# Replacements in a minibinder against a DUF6664 protein

The target is a DUF6664 domain-containing protein from Eubacteriales, and the sequence used may be a single domain of it. The site is mostly helical, mixing nonpolar and aromatic side chains with several charged ones.

Target sequence: MKNDLFTDLPQRIEGNYPKLENEMLLELRKKDKDYEQIHEQFYTMEEQYPFIMEVIEGKGPVALTEEEHAILREYLALYRKMDTKEHIHIYFRGHTDALAYLKKTGMV

Starting design, an 87-residue minibinder: MSKYRKITDEEIDKAVDDLMEKYGLPIDKELLKQDSKDFAKNGDVEGVNAYALVFIIVKGHAYVNMYTGNKEKAVSLLKKLDEMVKS

Structure prediction before any mutation:
């Protein structure tokens, strides 16, 4: 019971943020059906089209066909949809953790 | 929340102004005021005064800053929240 990250002091959150982030994203995947669909589509597309990672992480310029350019646009659209849902979820998780902490310490 | 007094916009403005002056929170003051007022409209927090409300909002901003890679800003916000509860 002592590893409750949403009630921890700032130093503990700073040290454990990668774990907290993973927990928050897993929670989002479980509770938001639309997010899970987008998440699956995004990573499936990344695997199916290796040129995407060559563009983003490769060493030099990559010439794209018209079709490949359209595929890249769709990949980025999926990224933006995921990012929005993640951003919102994490923001409100901060509120929930803060309230739980204040209640446990008797400040509210 | 329905049976408790609603936090007014004026109380939120004062709490934000006071906390910004005392702690120097690295967050836009007008954004903090608006986010706090938007949160108060939901009426989903029992027994929360304006200062506790602003604390809650700042925590959300700290989480987002950590998520988006603004680690130094996020850590600064978290440390200031700690100062608020220890004082």
């Amino acid at each position: 019971m002592k590893n409750d990250l949403f009630t921890d002091l700032p130093q503990r959150i700073e040290g454990n943020y990668p774990k907290l982030e993973n927990e928050m994203l897993l929670e989002l995947r479980k509770k938001d059906k639309d997010y899970e669909q987008i998440h699956e589509q995004f990573y499936t597309m990344e695997e199916q089209y290796p040129f995407i990672m060559e563009v983003i992480e490769g060493k030099g310029p990559v010439a794209l066909t018209e079709e490949e350019h359209a595929i890249l646009r769709e990949y980025l659209a999926l990224y933006r949809k995921m990012d929005t849902k993640e951003h919102i979820h994490i923001y409100f998780r901060g509120h929930t953790d803060a309230l739980a902490y204040l209640k446990k310490t008797g400040m509210v | 929340m329905s049976k408790y007094r609603k936090i007014t916009d004026e109380e939120i403005d004062k709490a934000v102004d006071d906390l910004m002056e005392k702690y120097g929170l690295p967050i836009d003051k007008e954004l903090l005021k608006q986010d706090s007022k938007d949160f108060a409209k939901n009426g989903d927090v029992e027994g929360v005064n304006a200062y506790a409300l602003v604390f809650i909002i700042v925590k959300g901003h700290a989480y987002v800053n950590m998520y988006t890679g603004n680690k130094e800003k996020a850590v600064s916000l978290l440390k200031k929240l700690d100062e608020m509860v220890k004082s």

The starting binder meets the site mainly through helix 3, with helices 2 and 4 alongside. Every structure and every effect on binding here is a computational prediction, not a measurement. Each candidate makes two replacements in the incumbent, the best binder so far, so neither can be judged alone.

## 1. F39Y and K59I

Binder Phe39, in helix 2, rests against target His95. Lys59, in helix 3, lies on target Gly94 and Ala98. Flagging this pair as probably tighter than the starting design.

Tyr39 and Ile59 keep the same partners, while binder Phe55 gains target Leu9. Gly94 and Ala98 offer no side-chain charge to a lysine, so a nonpolar residue plausibly suits them better. Both replacements carry forward.

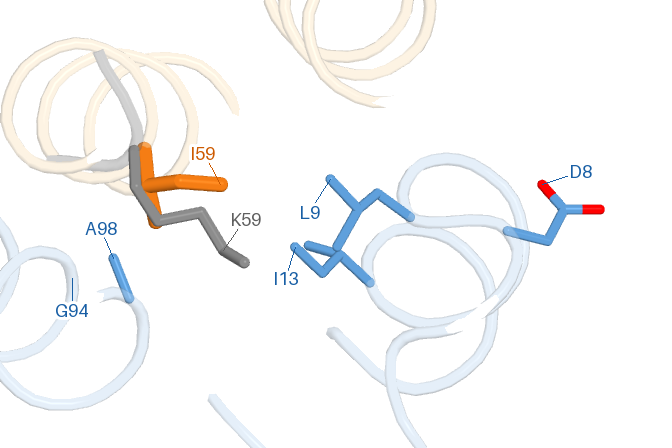
K59I near target Leu9, Gly94 and Ala98, with the old side chain gray, the new one orange and target residues blue. The close-ups each come from a single predicted structure, whose polar contacts are dashed; the discussion ignores those that don't recur across predictions.

## 2. F55M and V64E

In helix 3, Phe55 touches target Leu9, Ala98, Tyr101 and Leu102, and Val64 touches target Tyr91. Set against the incumbent, this variant is a much weaker predicted binder.

Met55 keeps Leu102 and reaches Met107 but loses the rest. Glu64 stays on Tyr91 and hydrogen-bonds to target His87. That bond may not repay the loss of a broad ring and the placing of a charge against Tyr91.

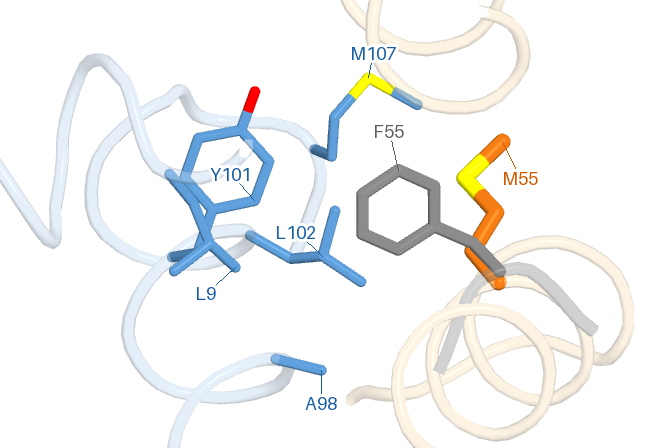
F55M with target Leu9, Ala98, Tyr101, Leu102 and Met107.

## 3. D35N and Y67W

Asp35, in helix 2, hydrogen-bonds to target Tyr91. Tyr67, in helix 3, contacts target Glu21, Glu86, His87 and Ile90, with a hydrogen bond to Glu86 and a backbone one to Tyr17. Bottom line: far poorer predicted binding.

Asn35 only grazes Tyr91. Trp67 reaches target Leu25 but gives up His87 and the bond to Glu86. Losing polar anchors at both positions is a likely cause.

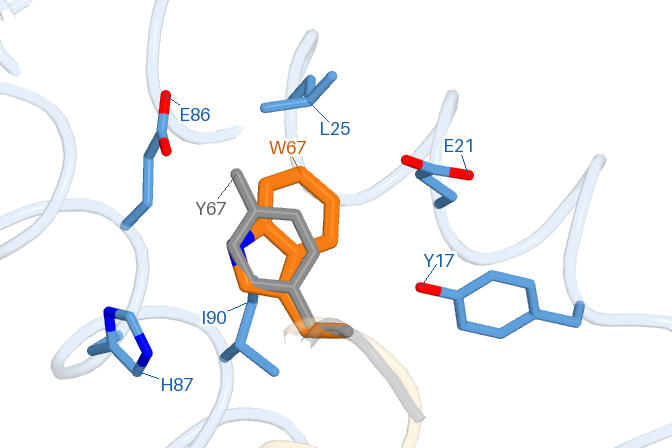
Y67W among target Tyr17, Glu21, Leu25, Glu86, His87 and Ile90.

## 4. V48I and L78F

Loop residue Val48 brushes target Leu99 and Val108. Leu78, in helix 4, sits against target Leu9, Pro10 and Ile13. In the modelled complex, the variant binds far less favorably than the incumbent.

Ile48 settles against Val108, but Phe78 loses Pro10, and binder Tyr63 loses target Ile13. A rigid ring may fit this patch less well than leucine.

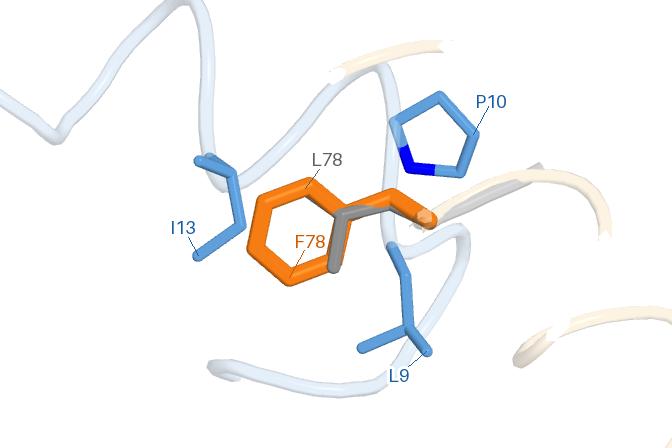
L78F beside target Leu9, Pro10 and Ile13.

## 5. Y67W and D82T

Tyr67 provides the hydrogen bond to target Glu86. Asp82, in helix 4, touches target Asp8, Leu9 and Pro10 and bonds to the Leu9 backbone, despite sharing Asp8's charge. With these replacements, predicted binding is much weaker than the incumbent's.

Trp67 keeps His87 this time but again lacks the Glu86 bond, which suggests that tyrosine's hydroxyl matters. Thr82 removes the like-charge pairing, yet loses the backbone bond and only skims Pro10.

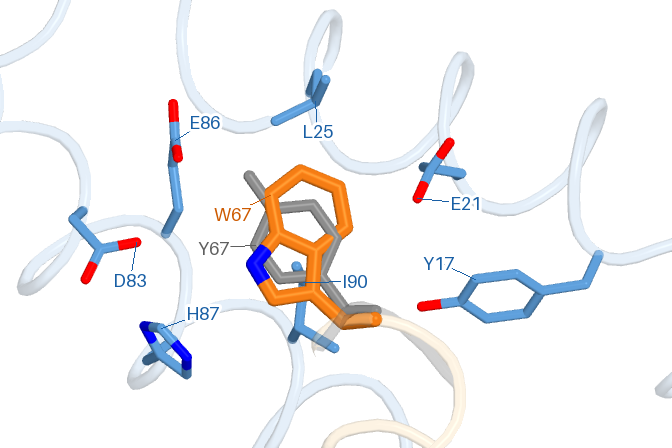
Y67W with target Glu21, Leu25, Glu86, His87 and Ile90.

## 6. D44G and F55G

Loop residue Asp44 touches target Leu99 and forms a salt bridge with target Lys103. Phe55 covers the patch around target Tyr101 and Leu102. Flagging this pair as probably far looser than the incumbent.

Neither glycine keeps a steady hold on the target. The lost salt bridge and nonpolar cover could each contribute, and glycine may also destabilize helix 3.

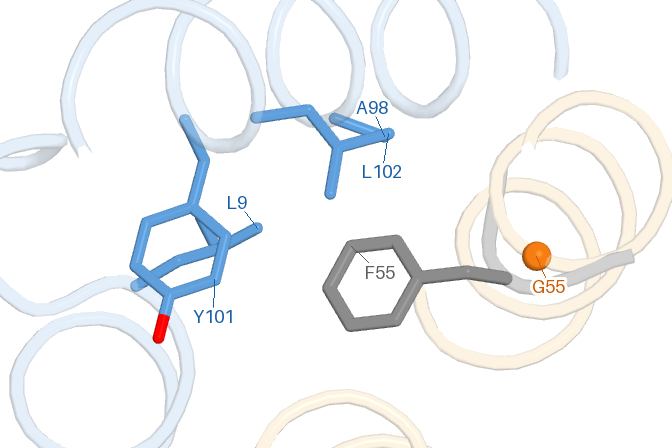
F55G facing target Leu9, Ala98, Tyr101 and Leu102.

## 7. I59V and Y63W

Ile59 lies on target Gly94 and Ala98. One helical turn along, Tyr63 contacts target Ile13, Leu20, Met24, Ile90, Arg93, Gly94 and Asp97, with a hydrogen bond to Asp97 and a backbone one to Tyr17. Compared with the incumbent, the variant is a weaker predicted binder.

Val59 keeps its partners and adds target Phe6. Trp63 retains only Arg93, Gly94 and the Asp97 bond. The larger ring probably cannot settle among the nonpolar residues that tyrosine reaches.

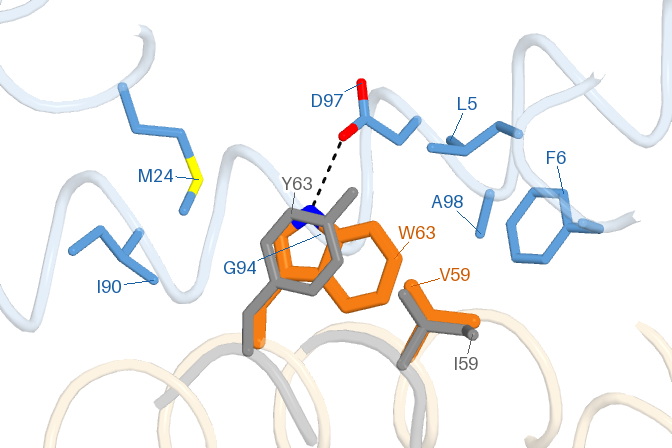
Y63W and I59V with target Phe6, Met24, Ile90, Gly94, Asp97 and Ala98.

## 8. G47D and I56E

Loop residue Gly47 makes glancing contact with target Val108. Ile56, in helix 3, nestles against target His95, Ala98, Leu99 and Leu102. Bottom line: binding is predicted to be far poorer.

The variant has no reliable modelled placement, so its contacts cannot be read. Both replacements bring negative charge to largely nonpolar surface, and burying a glutamate at 56 would be expected to be costly.

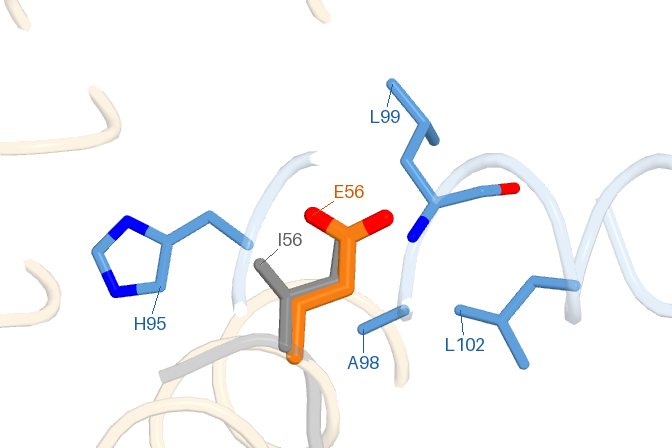
I56E, laid onto the incumbent's pose, with target His95, Ala98, Leu99 and Leu102.

## 9. Y67N and D82H

Tyr67 spans target Glu21, Glu86, His87 and Ile90, while Asp82 bonds to the target's Leu9 backbone. The modelled variant binds much less favorably than the incumbent.

Asn67 forms hydrogen bonds to Glu21 and His87 and keeps Ile90, but loses Glu86. His82 has no lasting target contact. The new bonds apparently cannot make up for the missing ring and the lost hold at 82.

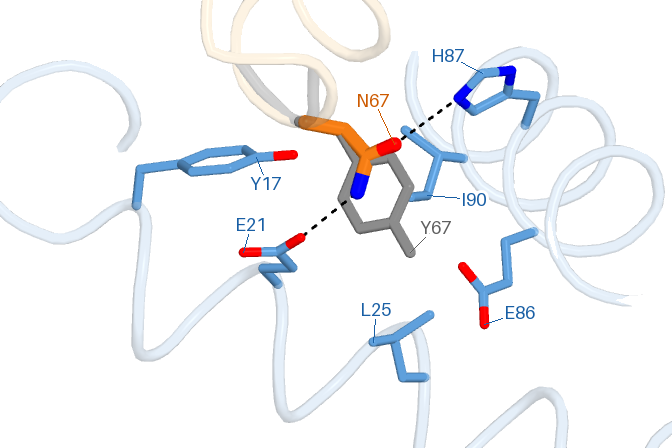
Y67N among target Tyr17, Glu21, Glu86, His87 and Ile90.

## 10. Y63G and D82S

Tyr63 reaches from target Leu20 and Met24 across to Asp97, and Asp82 lies along target Asp8 to Pro10. With both replaced, expected binding is far weaker than the incumbent's.

The prediction settles on no trustworthy arrangement of the complex. Removing the binder's most widely connected side chain is a plausible cause, though Ser82 may contribute.

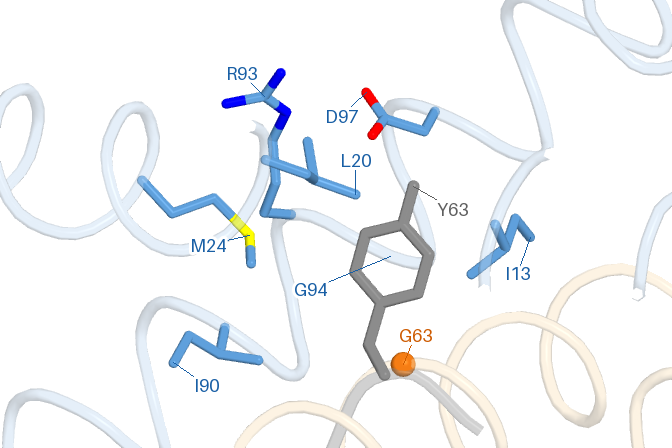
Y63G, laid onto the incumbent's pose, with target Ile13, Leu20, Met24, Ile90, Arg93 and Asp97.

## 11. G60S and K79L

Gly60, in helix 3, lightly meets target Tyr91, Gly94 and His95. Lys79, in helix 4, touches target Pro10. Flagging this pair as probably much looser than the incumbent.

Ser60 hydrogen-bonds to the Tyr91 backbone and to His95, but binder Ile57 loses His95 and binder His61 loses Tyr91. Leu79 lets go of Pro10. Even a small side chain at 60 may wedge the helices apart.

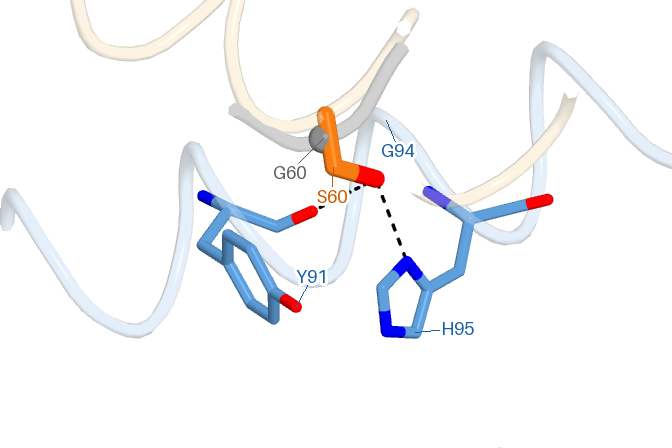
G60S against target Tyr91, Gly94 and His95.

## 12. V48D and K71R

Val48 grazes target Leu99 and Val108, and Lys71, in helix 4, has no steady target partner. Set against the incumbent, this variant is predicted to be a weaker binder.

Asp48 makes no stable contact, and Arg71 only brushes target Glu14. Binder Met66, Leu78 and Lys79 each lose a contact. Charge may be unwelcome at the nonpolar edge near 48, but these peripheral changes explain little.

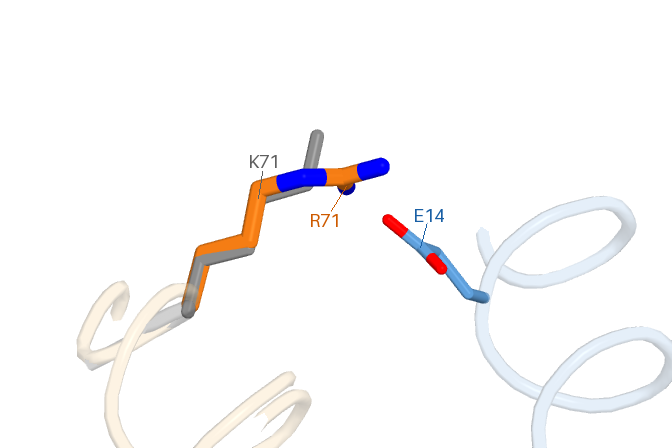
K71R near target Glu14.

## 13. L81Y and D82E

In helix 4, Leu81 skims target Leu9, and Asp82 bonds to that residue's backbone. Bottom line: poorer predicted binding.

Tyr81 finds no steady partner, and Glu82 keeps only target Pro10. The longer acid may be unable to position itself for the backbone bond.

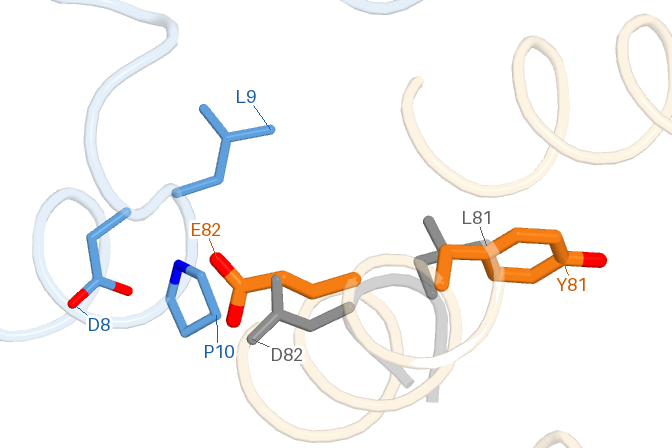
D82E and L81Y beside target Asp8, Leu9 and Pro10.

## 14. K71N and K79M

Lys71 has no regular target contact, and Lys79 leans on target Pro10. In the modelled complex, the variant binds less favorably than the incumbent.

Asn71 stays unengaged and Met79 keeps Pro10, so local contacts do not explain the result. Elsewhere, binder Tyr63 loses target Ile13 and its backbone bond to Tyr17. Removing positive charge near target Asp8 and Glu14 might matter.

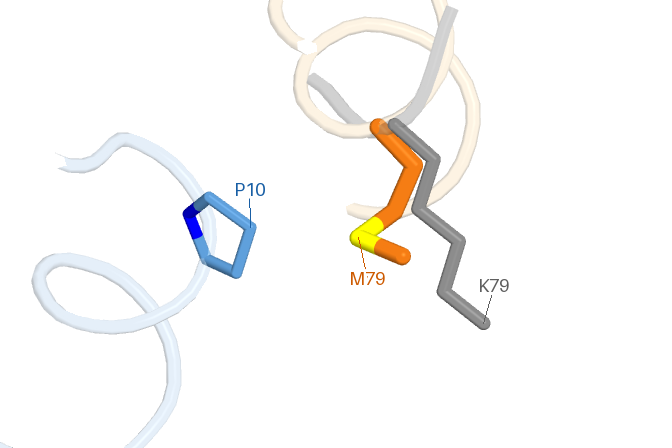
K79M next to target Pro10.

## 15. I59F and T68D

In helix 3, Ile59 contacts target Gly94 and Ala98, and Thr68 touches target His87. With these replacements, predicted binding is stronger than the incumbent's.

Phe59 keeps both partners and extends to target Leu9 and Asp97, while Asp68 adds a hydrogen bond to His87. The ring probably fills space left open by the small Gly94 and Ala98, although either replacement could drive the gain. Binder Phe55 loses Leu9, so that contact seems dispensable. Both replacements carry forward.

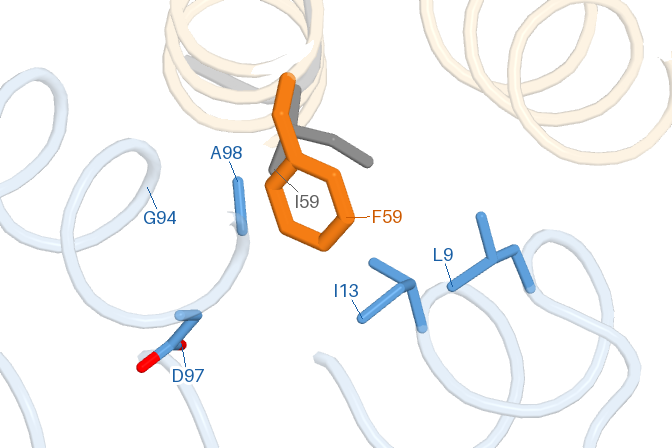
I59F with target Leu9, Ile13, Gly94, Asp97 and Ala98.

## 16. F59G and K71M

Phe59 covers target Leu9, Gly94, Asp97 and Ala98. In the new incumbent, Lys71 forms a salt bridge with target Glu14. Flagging this pair as probably far looser than the incumbent.

Gly59 loses steady contact and the binder shifts, with Met71 now meeting target Tyr101. Binder Ile56 loses target Ala98 and Leu102. The ring and the salt bridge may both help hold the binder in register.

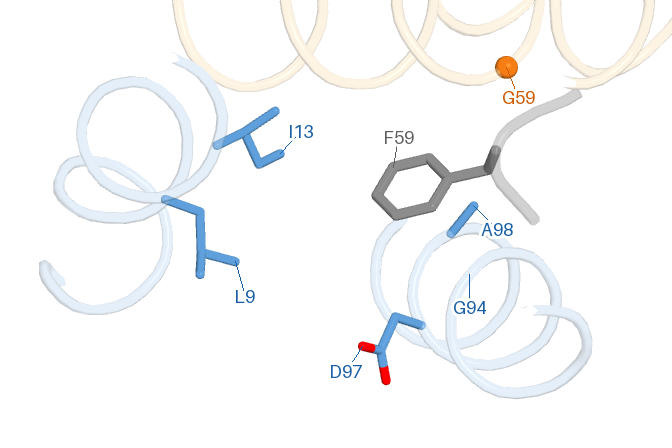
F59G facing target Leu9, Ile13, Gly94, Asp97 and Ala98.

## The final design

The best design is candidate 15, which differs from the start by F39Y, K59F and T68D. It is predicted to bind far better than the start, with a confidently modelled interface.

Final sequence: MSKYRKITDEEIDKAVDDLMEKYGLPIDKELLKQDSKDYAKNGDVEGVNAYALVFIIVFGHAYVNMYDGNKEKAVSLLKKLDEMVKS

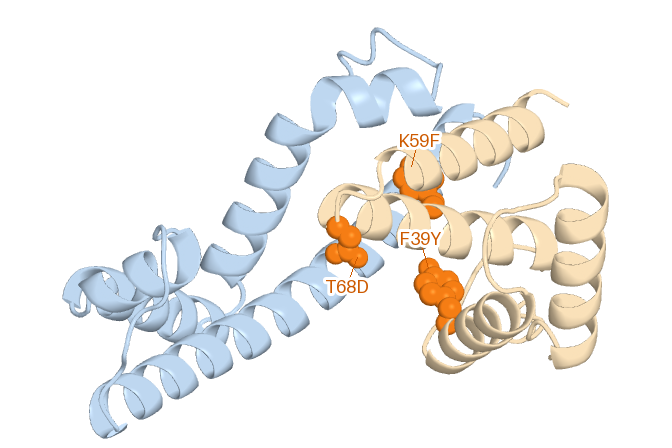
The final complex, with the target pale blue, the binder pale orange and side chains that differ from the start as orange spheres.

## What this target wants

Read with the caution that paired replacements require, the predictions favor a nonpolar and aromatic face on binder helix 3. Phe55 and Ile56 cover the target's Ala98 and Leu102 region, and a large nonpolar residue at 59 lies over target Gly94 and Ala98. Position 60 appears best left as glycine. Tyrosine suits 63 and 67, combining broad contact with hydrogen bonds to target Asp97 and Glu86.

Around that core, the favored design pairs Asp35 with target Tyr91, Tyr39 with His95, Asp68 with His87 and Lys71 with Glu14. Binder Leu78 and Asp82 hold the target's Leu9 and Pro10.

The predictions argue against tryptophan at 63 or 67, stripping the rings at 55, 59 or 63 down to glycine, and placing acids against nonpolar surface. They also discourage accepting a new hydrogen bond at the cost of existing packing.